Scientist: How does a small helical protein grip a surface where hydrophobic side chains lie between acidic loop residues and basic helix residues? That is the problem at this site on a toll/interleukin-1 receptor domain-containing protein from Lactobacillaceae.

The target sequence is MKTVFISYLRSEVNKEKLDRLIKLLEESDIRVIIDERNLEIGGDLPLFMEKNLVESDFIIVILTSGYKKRADDREGGVGYEAAIMAASLSKRETIKKFLPVTFETYRDEIVPVFLASKLASDLSDNLDSITFKGAVNKLKRTILGISMD

The starting minibinder, 65 residues long, is SPEEEQERRDYKELLRLINEFEARHAVPSDRPAIRRIRRLIAARDLDEAGFLVVPAWDRARARAQ

Folding the sequences together gives this model.
């Protein structure tokens, strides 16, 4: 069974899309862990990275401008890239575990620096649309290791 | 019925997406996928068509990056 942690900024997340995404993932026998306590309240980013990267097969990141600011250490803390280095983790292997997702129209301005090289899954359409369901199905196959071809 | 209305919306959305993809974004290596997606739409296998059209658009987005 694959385990996925969902990282997001609670104050900015589209809760309806988040709940639909969780439901669809769990229907495919994927264990979902959500960040109920959210790092915006304060926390040790190196410890967060080490714990969640060990306990989860993938980390889904819901992209918002506030999330980007925190990930890039705008609030005076250690950013995600520096936290990876501090936790003595391989940057290349660690980044493979991150799956960026957008619930809003994609903009380069919402992408954290550590995820700049990755293509985000576009879940900006209505949650009942064929493209929303198709994008979630593609994400599921990435998590489960199923070829698209 | 609600199910028939959803099917009609999905059909129209998929046609719009594949038409735009083929006209503005596709490269020659996309031709087999386009044919398969159009066959699925014609056969009203819309969930499978949607499942395939997203990766096709993702490839076009990746080329533009």
């Amino acid at each position: 069974m694959k385990t996925v942690f969902i990282s997001y900024l609670r104050s900015e997340v589209n809760k309806e899309k988040l709940d639909r995404l969780i439901k669809l993932l769990e229907e495919s026998d994927i264990r979902v862990i959500i960040d109920e306590r959210n790092l915006e309240i304060g926390g040790d980013l190196p410890l967060f990275m080490e714990k969640n990267l060990v306990e989860s097969d993938f980390i889904i990141v819901i992209l918002t401008s506030g999330y980007k600011k925190r990930a890039d250490d705008r609030e005076g803390g250690v950013g995600y890239e520096a936290a990876i280095m501090a936790a003595s983790l391989s940057k290349r292997e660690t980044i493979k575990k991150f799956l960026p997702v957008t619930f809003e129209t994609y903009r380069d301005e919402i992408v954290p620096v550590f995820l700049a090289s990755k293509l985000a899954s576009d879940l900006s359409d209505n949650l009942d649309s064929i493209t929303f369901k198709g994008a979630v199905n593609k994400l599921k196959r990435t998590i489960l290791g199923i070829s698209m071809d | 019925s609600p199910e028939e209305e959803q099917e009609r919306r999905d059909y129209k959305e998929l046609l719009r997406l594949i038409n735009e993809f083929e006209a503005r974004h596709a490269v020659p290596s996309d031709r087999p996928a386009i044919r398969r997606i159009r066959r699925l739409i014609a056969a009203r296998d819309l969930d499978e068509a949607g499942f395939l059209v997203v990766p096709a658009w993702d490839r076009a987005r990746a080329r533009a990056q």

Colleague: The structures and binding effects here are a model's predictions, presumably sensible guesses, but not measurements. At the start, the binder's first helix lays D10, E13 and L14 against target I130, and L17 against target T131. Its third helix contributes F51, V54, P55, D58 and R61. Each design is compared with its parent, the best sequence up to that point.

Scientist: What does G50A do in the binder's third helix?

Colleague: It is predicted to impair binding. G50 only grazes target I130 and G134, and with alanine the binder has no reliable placement. There may be too little room for a methyl group.

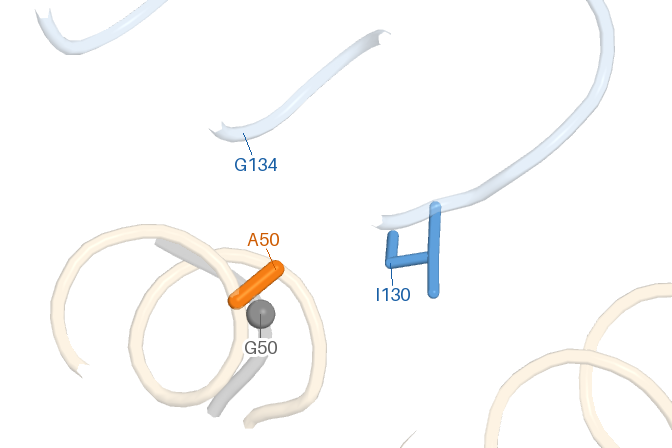
G50A beside target I130 and G134, with the old side chain gray, the new one orange and target residues blue. These views use one predicted model apiece and draw its polar contacts as dashes; a bond that most other predictions lack is treated as absent in the text.

Scientist: And D10E, in the first helix?

Colleague: That design is a poorer predicted binder. D10 rests against target I130, whereas the glutamate variant's position is uncertain. The charge is unchanged, so the extra length is the likely problem.

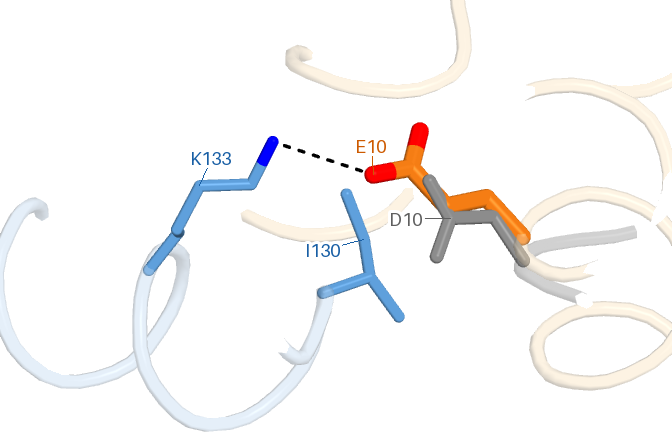
D10E with target I130 and K133.

Scientist: How does V54Q fare in the third helix?

Colleague: It is expected to reduce affinity sharply. V54 covers target G134 and A135, and no dependable complex emerges with glutamine. Those small residues probably offer a surface better suited to a compact, nonpolar side chain.

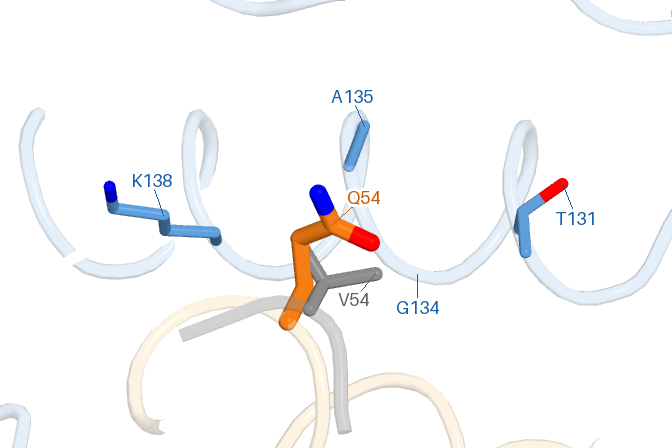
V54Q with target T131, G134, A135 and K138.

Scientist: What about V54R?

Colleague: Arginine is also predicted to impair binding, and leaves the docking unsettled. Like glutamine, it is longer and more polar than valine, so it may fit poorly over target G134 and A135.

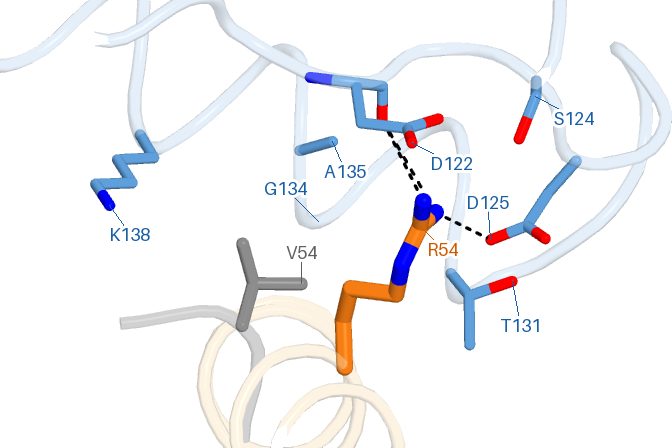
V54R among target residues including D122, D125, G134, A135 and K138.

Scientist: What happens with G50Y?

Colleague: It gives a much poorer predicted binder, with no trustworthy bound arrangement. Together with the alanine result, this suggests that glycine allows a close approach to target I130 and G134 that side chains obstruct.

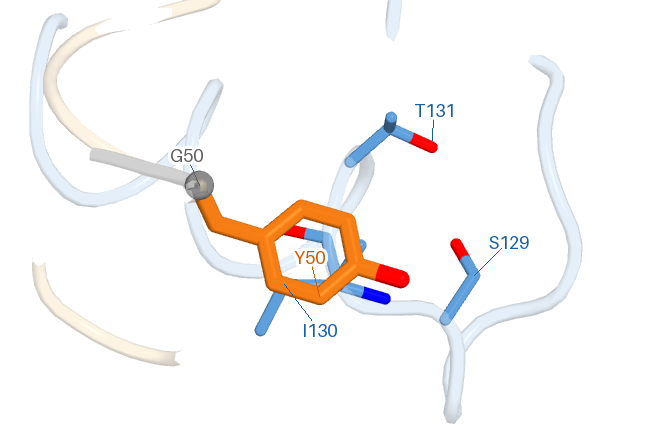
G50Y laid onto the parent's pose, with target S129, I130 and T131.

Scientist: And L14F in the first helix?

Colleague: Expected affinity falls steeply. L14 makes a hydrophobic contact with target I130, but the variant cannot be placed with confidence. Phenylalanine is hydrophobic too, so its bulk or flat shape may be responsible.

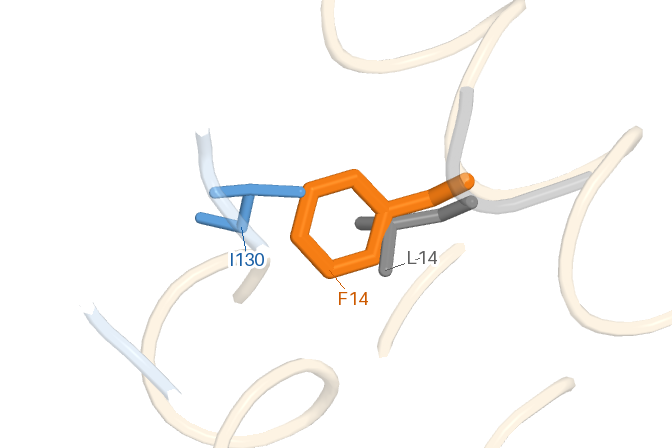
L14F overlaid on the parent's pose beside target I130.

Scientist: What does L46I do in the third helix?

Colleague: It is predicted to impair binding severely, and the binding geometry becomes uncertain. L46 hardly reaches target I130, so contacts don't explain so large an effect. Branching next to the backbone might disturb the binder's own helix packing.

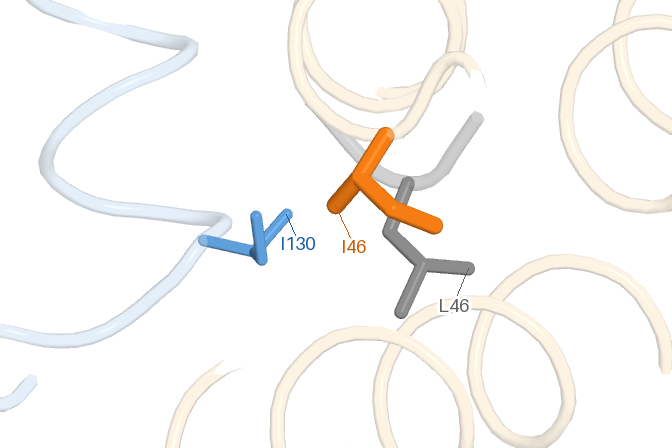
L46I near target I130.

Scientist: And L46Y?

Colleague: This one is expected to reduce affinity. Leucine's glancing contact with target I130 gives way to an ill-defined complex. Since both isoleucine and tyrosine fall short, leucine's particular shape may matter here.

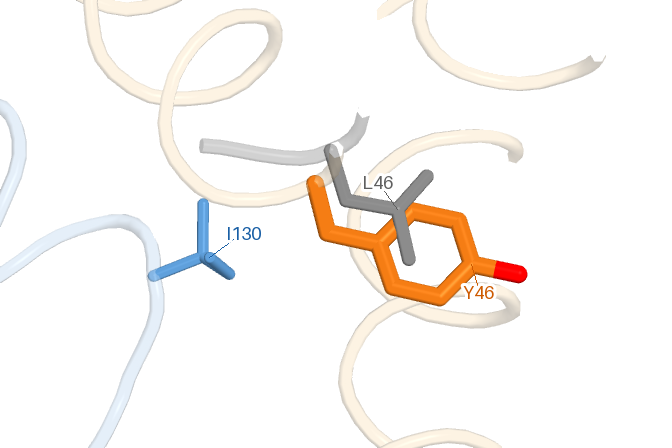
L46Y near target I130.

Scientist: Further along that helix, how does D58E compare?

Colleague: It is a poorer predicted binder. D58 touches target L119 and forms a salt bridge with target K138, while the variant has no clear placement. Glutamate keeps the charge but may carry it too far out for that arrangement.

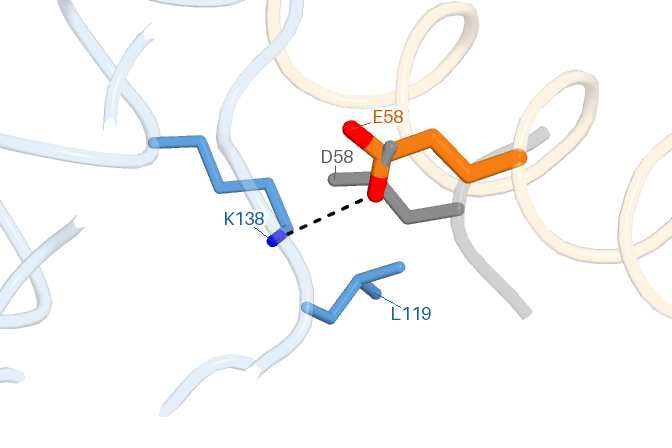
D58E with target L119 and K138.

Scientist: What about E13H in the first helix?

Colleague: It is predicted to improve binding. E13 lies against target I130 and hydrogen-bonds to T131, but also sits near the negatively charged target D125. Histidine simply rests on T131, so relief of repulsion plausibly outweighs the lost hydrogen bond. Elsewhere, binder F51 trades target R141 and M148 for G134, and binder P55 leaves M148. This design becomes the parent.

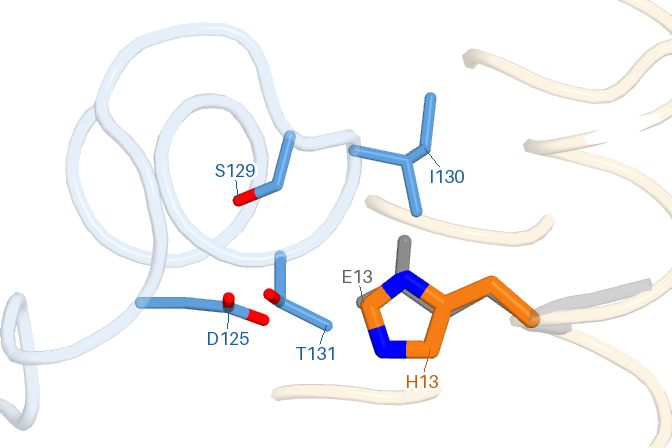
E13H with target D125, S129, I130 and T131.

Scientist: On that parent, what does W57R do in the third helix?

Colleague: It is expected to enhance affinity greatly. Tryptophan has no lasting contact with the target, whereas arginine forms a salt bridge with target D125, lies against D122 and hydrogen-bonds to its backbone. A long, positive side chain seems well matched to this acidic loop.

The binder also shifts. Its E48 pairs with target R141 and its F51 gains target K138 and R141 while leaving G134, though its D58 loses packing against target L119 and K138. The benefit may therefore be spread across the interface. W57R is carried forward with E13H.

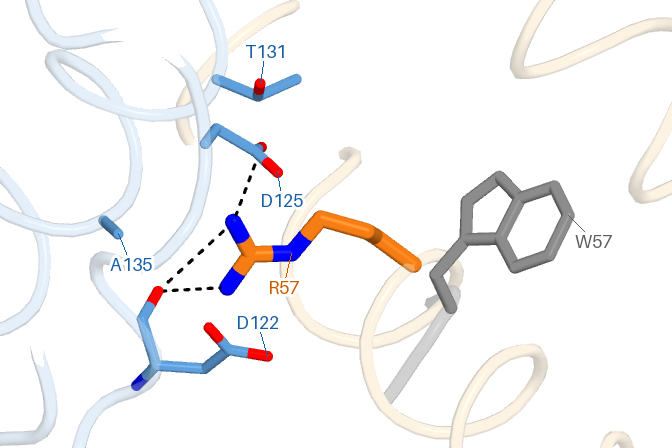
W57R with the old binder laid onto the new pose, showing target D122, D125, T131 and A135.

Scientist: And V53Y, one helical turn away?

Colleague: That is a far poorer predicted binder. Valine just brushes target T131, while tyrosine packs against it, and binder D58 gains a salt bridge to target K138. However, binder H13 loses T131 and binder R57 stops packing against target D122. The ring may win its contact by displacing more useful ones.

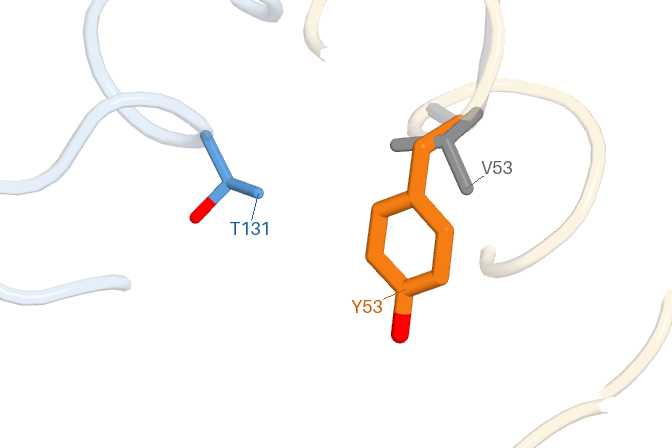
V53Y beside target T131.

Scientist: Back in the first helix, how does D10N fare?

Colleague: It is predicted to impair binding strongly. Aspartate's contact with target I130 gives way to an uncertain complex. Asparagine is nearly the same size but neutral, which suggests the charge matters, although a contact with isoleucine doesn't explain why.

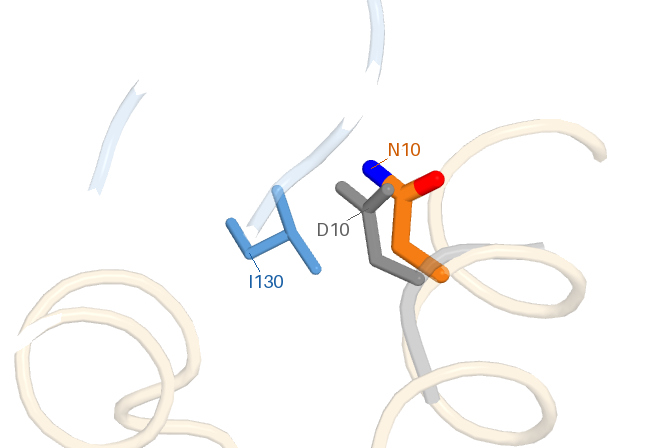
D10N laid onto the parent's pose beside target I130.

Scientist: What does R57Y do?

Colleague: Expected affinity drops a long way. Arginine's links to target D122 and D125 vanish, and tyrosine finds no stable partner. Binder R61 also loses a salt bridge to D122, and binder F51 leaves target K138. New packing by binder P55 and D58, and less repulsion between D58 and D122, evidently don't compensate. Neither aromatic residue tried here engages the loop, which points to arginine's charge and reach.

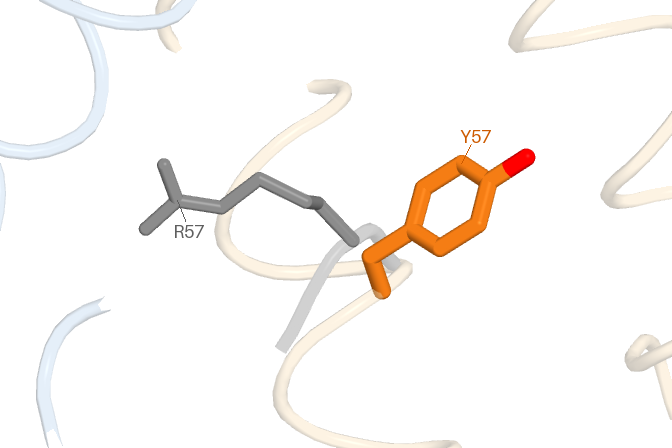
R57Y with the old binder laid onto the new pose and no target residue near enough to draw.

Scientist: And L14I?

Colleague: It makes a much poorer predicted binder, with no settled docking. Isoleucine matches leucine in size but branches differently. Taken with phenylalanine, this implies that the position facing target I130 needs a specific shape as well as hydrophobicity.

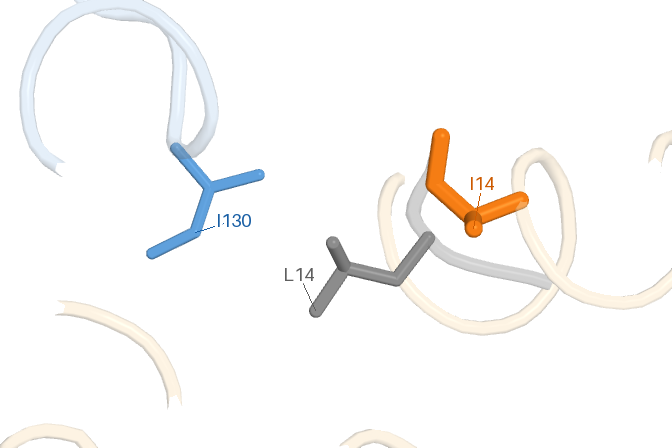
L14I overlaid on the parent's pose beside target I130.

Scientist: What about D10I?

Colleague: It is expected to reduce affinity greatly. A hydrophobic residue might seem a more natural partner than aspartate for target I130, yet the variant cannot be positioned reliably. Aspartate may have a role beyond that contact.

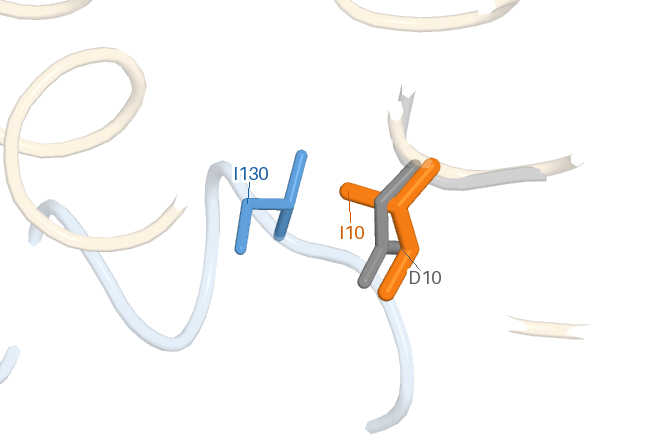
D10I laid onto the parent's pose beside target I130.

Scientist: How does P55Q fare in the third helix?

Colleague: It is predicted to improve binding. In this parent, proline has no persistent target contact. Glutamine lies along target K138 and hydrogen-bonds to the backbone of target M148. It also restores the backbone NH that proline lacks, which may steady the helix.

Binder V54 gains target T131, binder D58 bridges to K138, and binder R61 meets target L119. Meanwhile binder H13 leaves T131, and binder R57 lets go of target D122 but keeps D125. The parent now carries P55Q as well.

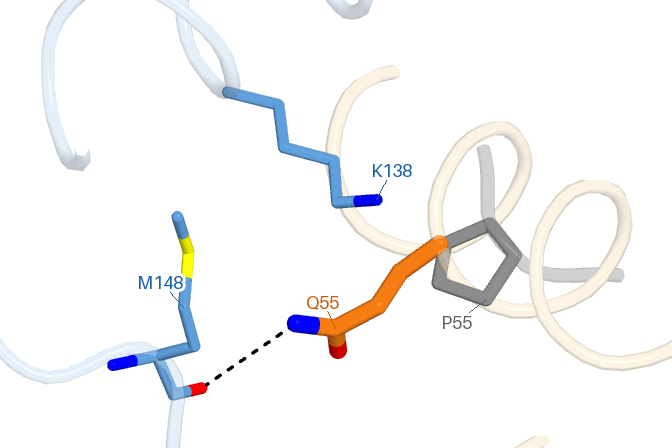
P55Q with target K138 and M148.

Scientist: And D10F on that parent?

Colleague: It is a far poorer predicted binder. No convincing complex appears with a ring in place of the aspartate that meets target I130. Every uncharged replacement here costs a great deal, consistent with a preference for a short acidic side chain.

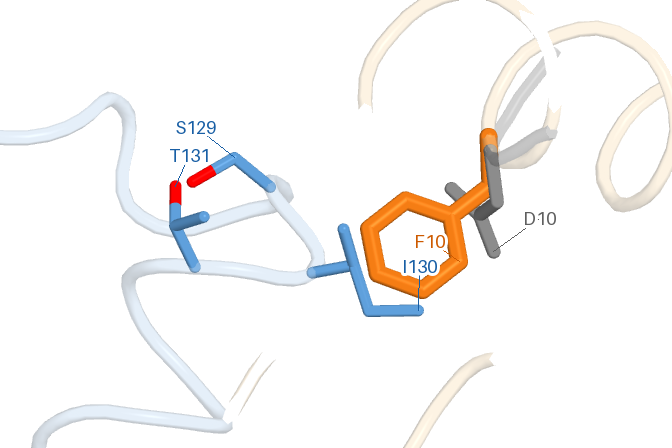
D10F laid onto the parent's pose, with target S129, I130 and T131.

Scientist: Which design is best overall?

Colleague: The one combining E13H, P55Q and W57R. It is a far better predicted binder than the start, and its interface is modelled with confidence.

Its sequence is SPEEEQERRDYKHLLRLINEFEARHAVPSDRPAIRRIRRLIAARDLDEAGFLVVQARDRARARAQ

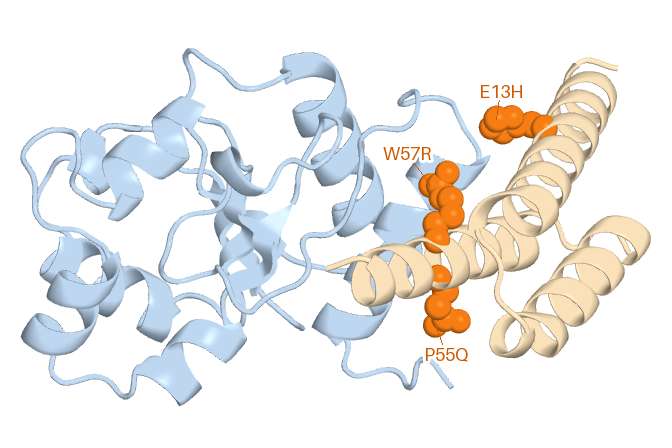
The whole final complex, with the target pale blue, the binder pale orange and the side chains from E13H, P55Q and W57R as orange spheres.

Scientist: So what does this target want from a binder?

Colleague: The predictions favor a closely fitted center flanked by complementary charges. In the center, binder D10 and L14 meet target I130, and the compact, nonpolar binder V54 covers target T131, G134 and A135. The aromatic ring of binder F51 lies against target N137, K138, R141 and M148.

Around that, the acidic binder residues D47, E48 and D58 pair with target K133, R141 and K138, respectively. Near target D125, the predictions favor arginine at binder position 57 and histidine over glutamate at 13. Long hydrogen-bond donors, binder Q55 and R61, reach the target backbone at M148 and A120.

They also favor keeping the binder's glycine at 50, leucines at 14 and 46, and aspartates at 10 and 58. They disfavor long polar side chains at 54, tyrosine at 53 and aromatic rings at 57. Even conservative substitutions, such as leucine to isoleucine or aspartate to glutamate, can reduce predicted affinity here.